The target was a secreted protein from Mycobacterium.

Target sequence: MHTRTRRAGYRAAFIAAMSTVATTGIATAGAEAGTTVVLDSKLRRCDFSLVSTVPMVPQSALGTGSVIVHSAGGKAIAEVHLSDAPEPGAHFDVGLIQEPRPGSGGCGPGDPGTAFSGMDTDPAGGATVTVSDTIRPGTTGVWVVIQRPNPHSQSPAEFYTSEFVAPV

Starting binder: GLSLEEKLYIYVRDYFLWMIEWLKVTGHEVNNKSLEEIALLAVKDPKYQLLKFAKYFGLNPKDIDKEEFEKVLEETAKKVLKEFQ

Computed backbone of the complex, before any changes:
Amino acid sequence: MHTRTRRAGYRAAFIAAMSTVATTGIATAGAEAGTTVVLDSKLRRCDFSLVSTVPMVPQSALGTGSVIVHSAGGKAIAEVHLSDAPEPGAHFDVGLIQEPRPGSGGCGPGDPGTAFSGMDTDPAGGATVTVSDTIRPGTTGVWVVIQRPNPHSQSPAEFYTSEFVAPV
Amino acid sequence: GLSLEEKLYIYVRDYFLWMIEWLKVTGHEVNNKSLEEIALLAVKDPKYQLLKFAKYFGLNPKDIDKEEFEKVLEETAKKVLKEFQ
Repeated sequence: MHTRTRRAGYRAAFIAAMSTVATTGIATAGAEAGTTVVLDSKLRRCDFSLVSTVPMVPQSALGTGSVIVHSAGGKAIAEVHLSDAPEPGAHFDVGLIQEPRPGSGGCGPGDPGTAFSGMDTDPAGGATVTVSDTIRPGTTGVWVVIQRPNPHSQSPAEFYTSEFVAPV
Repeated sequence: GLSLEEKLYIYVRDYFLWMIEWLKVTGHEVNNKSLEEIALLAVKDPKYQLLKFAKYFGLNPKDIDKEEFEKVLEETAKKVLKEFQ
């Protein structure tokens, strides 16, 4: 097995490509009712397709999470909630990913149609963050990925993904 | 029902499979060094793994003997590593 696709040590095994995205569309102001998306921990490619050879196991996630997705002012807005994280002060990286996109290549920090932020758990083991991104021409929906970085591995210690792509 | 040893075998094997697939999907090389690193990670934080294991099987963490869990986890990680090598 000799696949060598390598990218610089960004947290927790996102496939990353740094590129500049130019969006020239006119933003349309609007408010839509939010879509609630439950998070699971299924491994997905950047186009949201399941990796069918990976066992469907919850061992990569201790907590539970949900996201409320809505759009306003030409932006996709994700209100992210995670509870029952393993301890206070655990750091999680959160990505908002626009679809459609190729399943191969990148959907990590710096890639077109992605926005990333961080959150830390509070004393009760809960964390929240709002992540937003300008909706690109052709985007029909967004999904969320949450990762707890592992300081000793490219693989995350925990990860969570949307059950479905929320329309925007 | 399944014994602790049987459950831990299933859990650790699935842990390896998930970690291997993560490396493949993200473009990292999978070799004997990668497998050895996965085995070390599997046992690095046994309290954390106990919580994940309990969730995986729908168990109460309080019902799991921590000392026995850690011992069997270490033994199981070595066994599973050999199976992938």

All structures and changes in binding described here were predicted by computation, and none was checked by experiment.

The first design made two replacements in the binder's first helix, Trp18Leu+Lys24Trp. Trp18 lay against the target's Val54, Val57, Ser60, Pro156 and Phe159, while Lys24 had no lasting contact. With both swapped in, the predicted binding ended up weaker. No reliable bound structure emerged, and neither replacement could be blamed alone. The starting binder remained the incumbent, the best design so far.

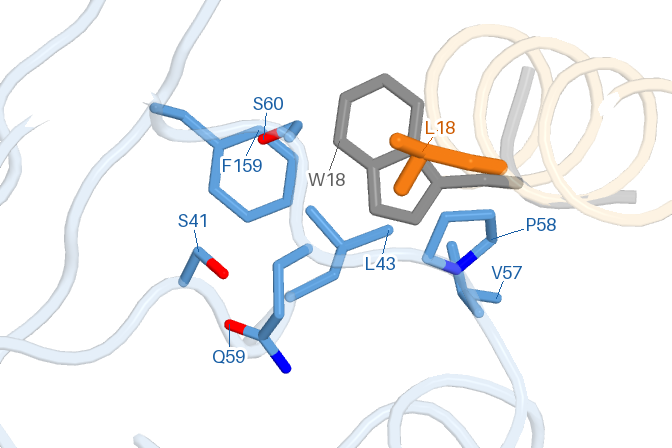
Trp18Leu near target Val57 and Phe159, with the old side chain gray, the new one orange and target residues blue. Only one of the repeated predictions is pictured each time, with dashes for its possible hydrogen bonds; the text follows the consensus of the predictions, so the two can differ.

Trp18Arg changed only that tryptophan, in the same mostly nonpolar patch. Taken on its own, it appeared to disfavor predicted binding strongly and was dropped. Its placement on the target was uncertain, but burying a charge among nonpolar side chains was probably costly.

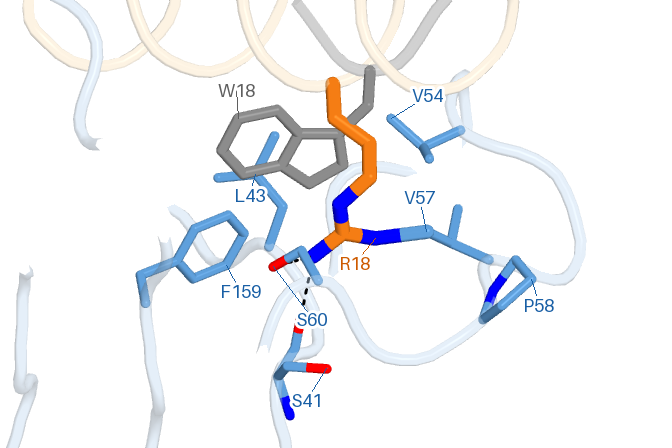
Trp18Arg with target Val54, Val57 and Phe159.

Asp14Asn neutralized a first-helix residue that only grazed the target's Gln59. The modelled interface was about as good as the incumbent's, so Asp14 stayed. The asparagine leaned on target Pro58, and the charge here seemed to matter little.

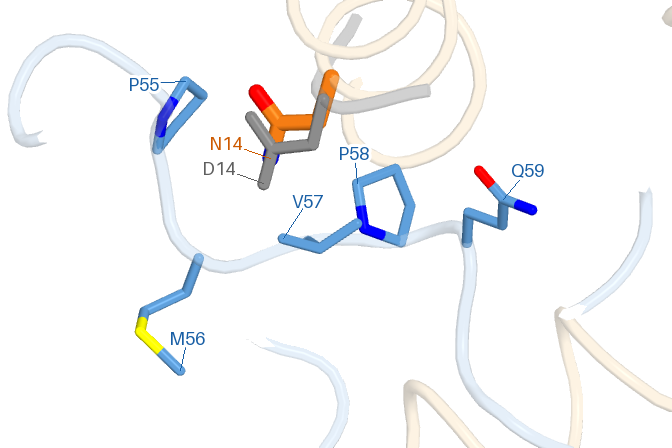
Asp14Asn beside target Pro58 and Gln59.

Thr26Val exchanged a hydroxyl for a methyl at a first-helix position with no steady target partner. In this variant, the binder's predicted hold was essentially unchanged, and Thr26 was kept. Valine found no partner either, which probably explained the indifference.

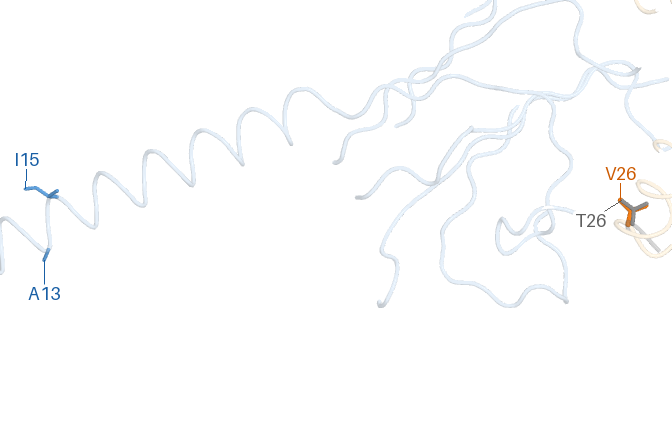
Thr26Val with target Ala13 and Ile15.

Lys52Gln altered the third helix, where the lysine hydrogen-bonded to the target backbone at Gln59 and Ala157 and rested against Gln59 and Leu62. The computed interaction suffered badly, and the incumbent stood. No dependable complex was available to inspect, but the shorter, neutral glutamine may have failed to bridge those two stretches of backbone.

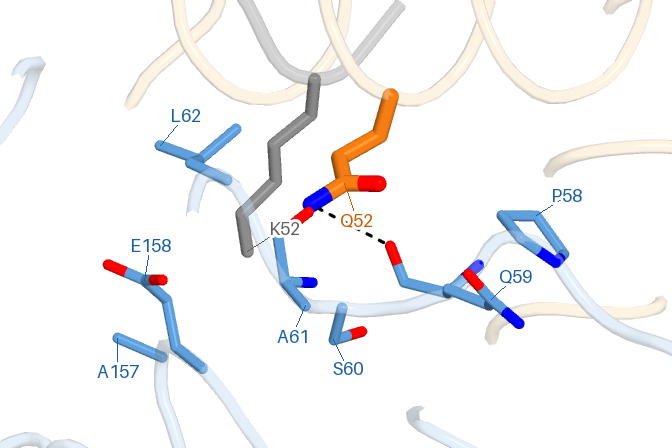
Lys52Gln among target Gln59, Leu62 and Ala157.

Trp22Met removed a first-helix ring that touched the target's Leu43, Ser155 and Pro156. Relative to the incumbent, it was predicted to be highly detrimental and was discarded. The binder could not be placed with confidence. A flexible methionine presumably lacked the broad, flat face that rings offer to leucine and proline.

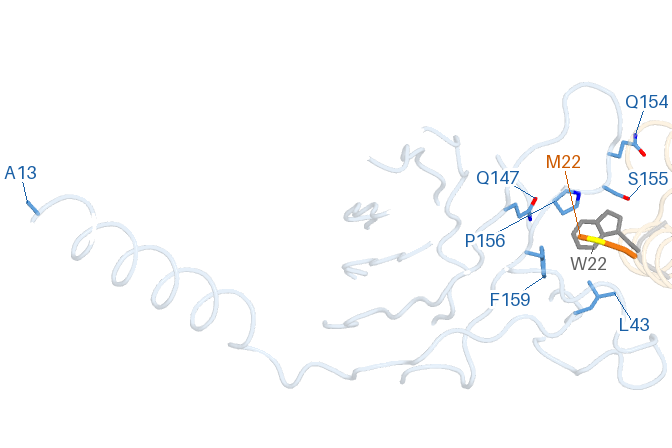
Trp22Met near target Leu43, Ser155 and Pro156.

Lys52Tyr put a ring in place of the lysine linking the target's Gln59 and Ala157. The swap left a weaker predicted binder, so lysine stayed. Tyrosine kept the backbone bond to Ala157 and reached target Arg148, but lost the bond to Gln59, while the binder's Tyr48 let go of target Glu158. As with glutamine, the missing charge or flexible reach may have mattered.

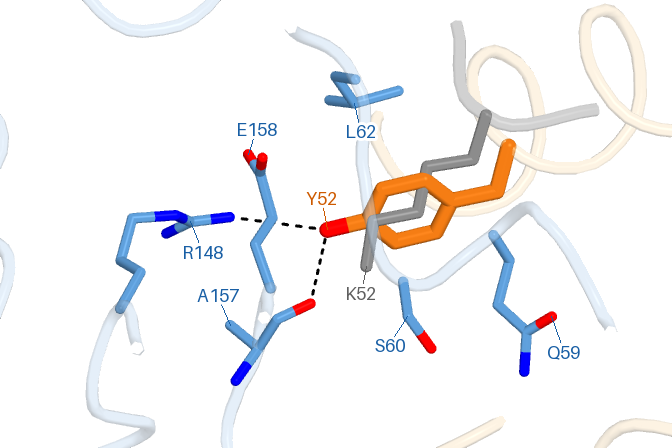
Lys52Tyr with target Gln59, Arg148 and Ala157.

Met19Gln made a first-helix residue polar where it lay against the target's Ser155. By itself, it appeared to favor binding in the model, and this design became the incumbent. Gln19 hydrogen-bonded to Ser155, suggesting that an amide suited this small polar neighbor better than a greasy side chain did.

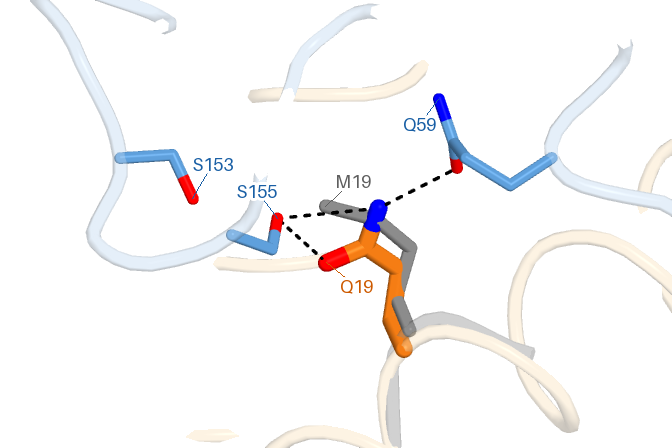
Met19Gln beside target Ser153 and Ser155.

Tyr48His shrank a third-helix ring that touched the target's Leu62, Ala157 and Glu158 and hydrogen-bonded to the last. The predicted interface roughly equalled the incumbent's, and the design was set aside. Histidine kept the Ala157 contact and bonded to target Glu87, apparently trading one acidic partner for another.

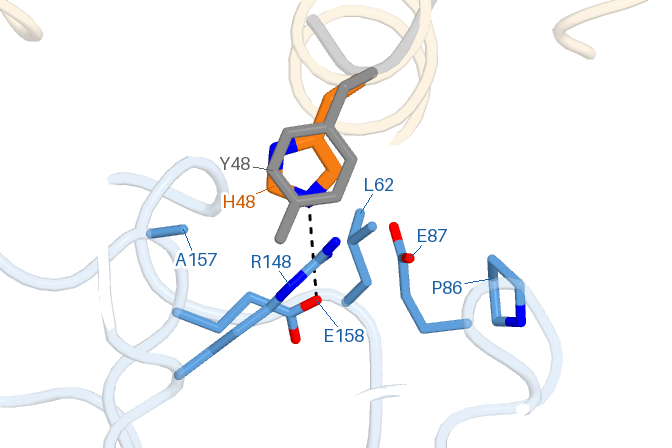
Tyr48His among target Glu87, Ala157 and Glu158.

Trp18Val put a small, branched side chain where the incumbent's tryptophan met the target's Gln59, Pro156 and Phe159. This variant's computed hold was far weaker, and Trp18 stayed. Valine only brushed Phe159. Together with the leucine and arginine designs, this suggested that nonpolar character was not enough and the site needed a large ring.

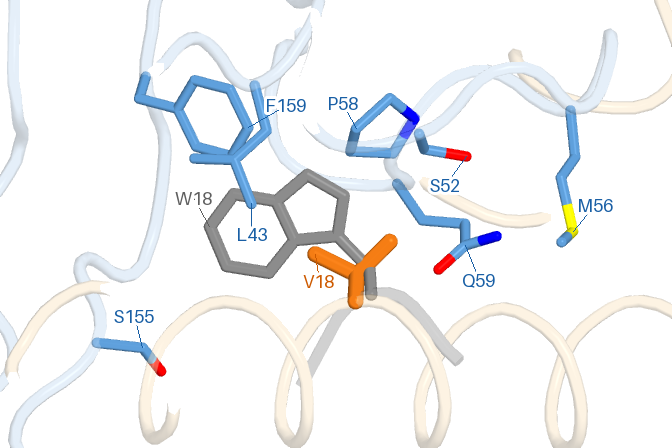
Trp18Val with target Leu43, Gln59 and Phe159.

Lys55Arg preserved the charge of a third-helix residue that lay on the target's Ala61 and Leu62 and bonded to the backbone of both and of Gly63. The predicted interaction suffered, so lysine was retained. Arginine made the same backbone bonds and lost only the packing against Ala61, so the contacts did not clearly explain the result.

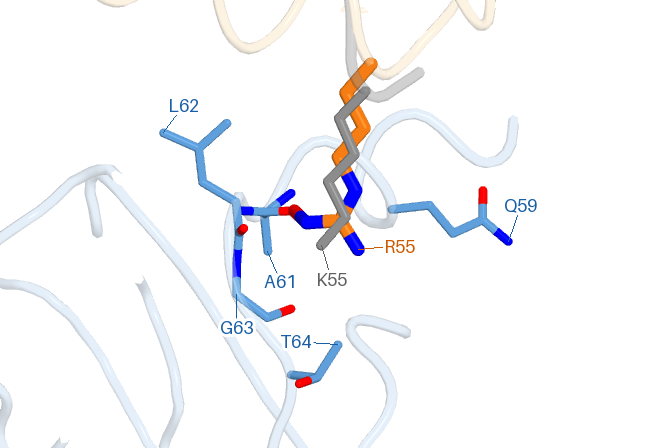
Lys55Arg along target Ala61, Leu62 and Gly63.

Leu41Ala trimmed a second-helix side chain that touched the target's Ser153. It was predicted to be beneficial and joined Gln19 in a new incumbent. Ala41 sat against target His152, and the binder's Gln19 gained hydrogen bonds to target Ser155 and the Pro156 backbone, although binder His28 and Lys55 each lost a bond. Less bulk may have let this target loop settle closer.

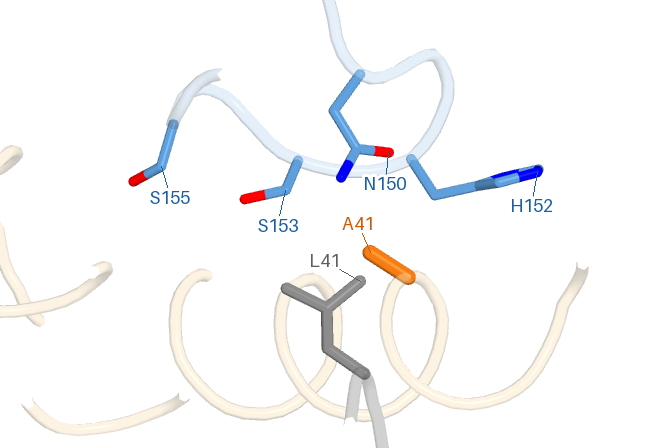
Leu41Ala near target His152 and Ser153.

Ala41Ser added a hydroxyl to that alanine beside the target's His152. With serine swapped in, the design was expected to bind much like the incumbent, and alanine stayed. Serine touched the same histidine, so small size seemed more important here than polarity.

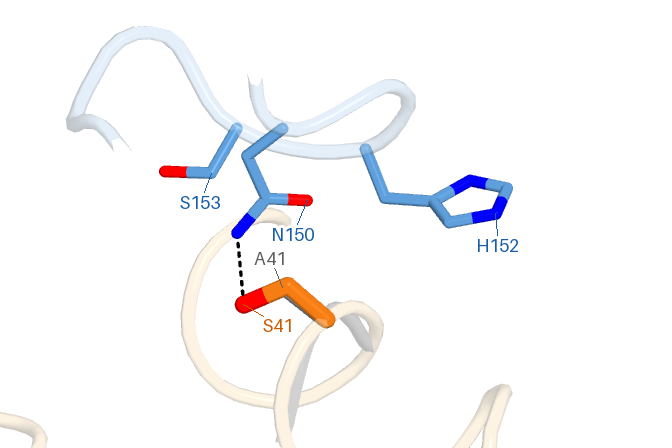
Ala41Ser with target Asn150, His152 and Ser153.

Lys44Ser+Tyr48His changed the second and third helices together. Lys44 had touched the target's His152, while Tyr48 lay among target Leu62, Glu87, Arg148, Ala157 and Glu158, bonding to Glu158. Taken as a pair, the replacements appeared to favor predicted binding, and both entered the incumbent. Ser44 met target Pro151 and hydrogen-bonded to His152, and His48 bonded to Glu87, Arg148 and Glu158. The binder's Tyr15 and Gln19 also gained bonds to target Asn150. This richer polar network plausibly helped. Tyr48His had been neutral in an earlier background, but Lys44Ser was never tried alone, so the credit could not be divided.

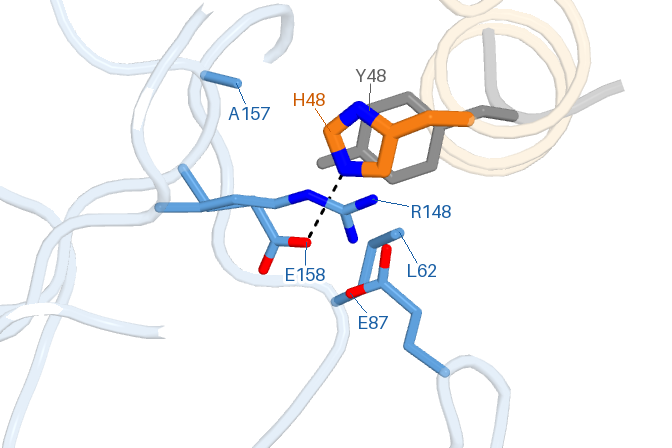
Tyr48His with target Glu87, Arg148 and Glu158.

Asp45Thr replaced a binder loop residue that formed a salt bridge with the target's Arg148. The computed interface was about level with that of the incumbent, which kept its place. Threonine rested on target Pro151 instead, so the salt bridge was apparently dispensable or its loss was offset.

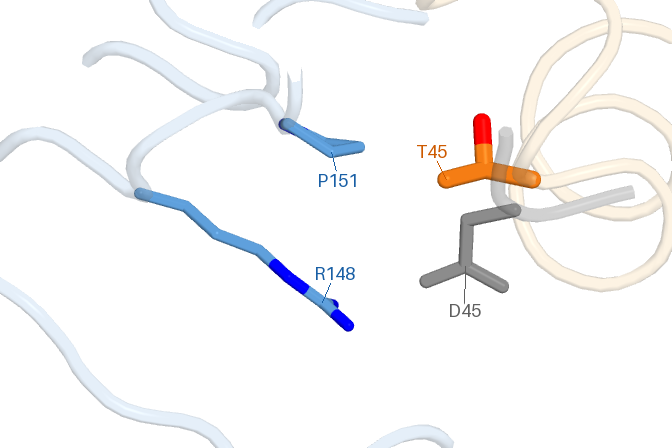
Asp45Thr near target Arg148 and Pro151.

Glu37Gln removed a second-helix charge lying against the target's His152. The binder's modelled hold was much the same, and Glu37 remained. Glutamine made the same contact, which probably depended more on shape than on charge.

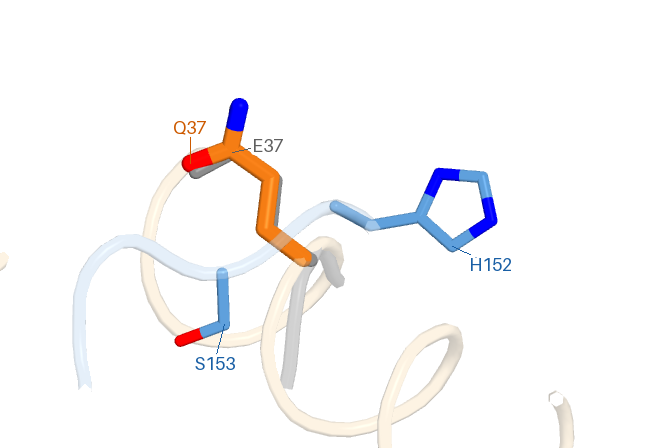
Glu37Gln beside target His152 and Ser153.

Glu21Leu placed a nonpolar side chain where a first-helix glutamate touched the target's Leu43, Val51 and Val54. The predicted interaction was practically unaffected, and the replacement was not kept. Leucine met Leu43 and Val51 but missed Val54, and binder Trp18 and Trp22 each lost some packing, perhaps cancelling any benefit from the closer chemical match.

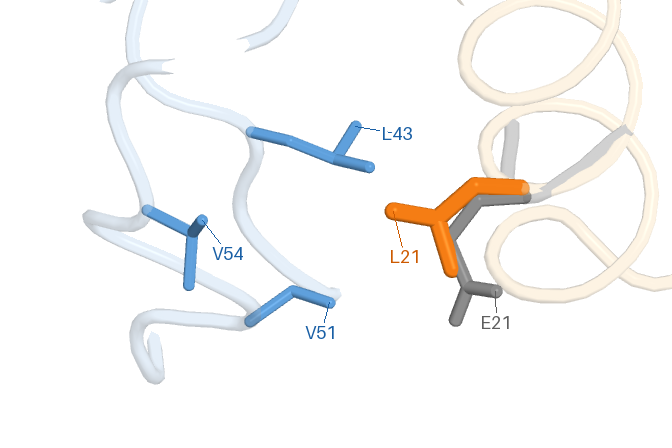
Glu21Leu with target Leu43, Val51 and Val54.

Leu17Tyr+Trp22Tyr altered two first-helix residues. Leu17 had touched the target's Pro55, and Trp22 its Leu43, Gln154, Ser155, Pro156 and Phe159. Relative to the incumbent, the pair was predicted to be neutral and was not adopted. Tyr17 had no stable contact, whereas Tyr22 kept all the tryptophan's partners and hydrogen-bonded to target Gln147. Set beside the methionine result, this suggested that another aromatic ring could serve at position 22, although the paired change might have masked a cost.

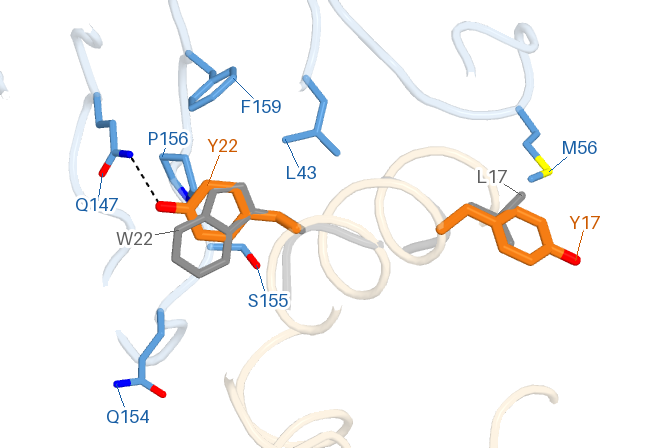
Leu17Tyr+Trp22Tyr with target Leu43, Gln147, Pro156 and Phe159.

The best design overall carried Met19Gln+Leu41Ala+Lys44Ser+Tyr48His and was predicted to bind far better than the starting binder, with a confidently modelled interface.

Final binder: GLSLEEKLYIYVRDYFLWQIEWLKVTGHEVNNKSLEEIALAAVSDPKHQLLKFAKYFGLNPKDIDKEEFEKVLEETAKKVLKEFQ

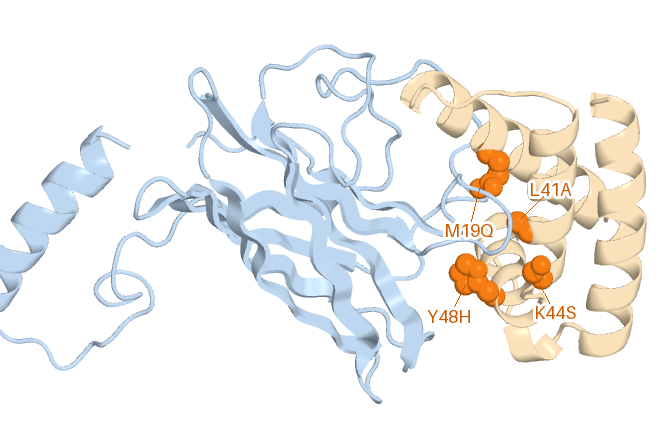
The whole final complex, with the target pale blue, the binder pale orange and side chains that differ from the start as orange spheres.

Against this target, the predictions favored large aromatic side chains at binder positions 18 and 22, covering the target's Leu43, Pro156 and Phe159. Tryptophan was preferred at 18, and tyrosine seemed tolerable at 22. They also favored lysines at binder positions 52 and 55, resting on target Leu62 and bonding to the target backbone. Along the target loop from Asn150 to Pro156, they favored hydrogen bonding and modest bulk from the binder: glutamine at 19, alanine or serine at 41, and serine at 44. That last serine came paired with histidine at 48, which faced target Glu87, Arg148 and Glu158.

Binder positions 14, 21, 26, 37 and 45 accepted the single replacements tried with little predicted effect. The changes the predictions disfavored were removing the ring at 18 or 22 and exchanging the lysine at 52 or 55, even for so similar a residue as arginine at 55.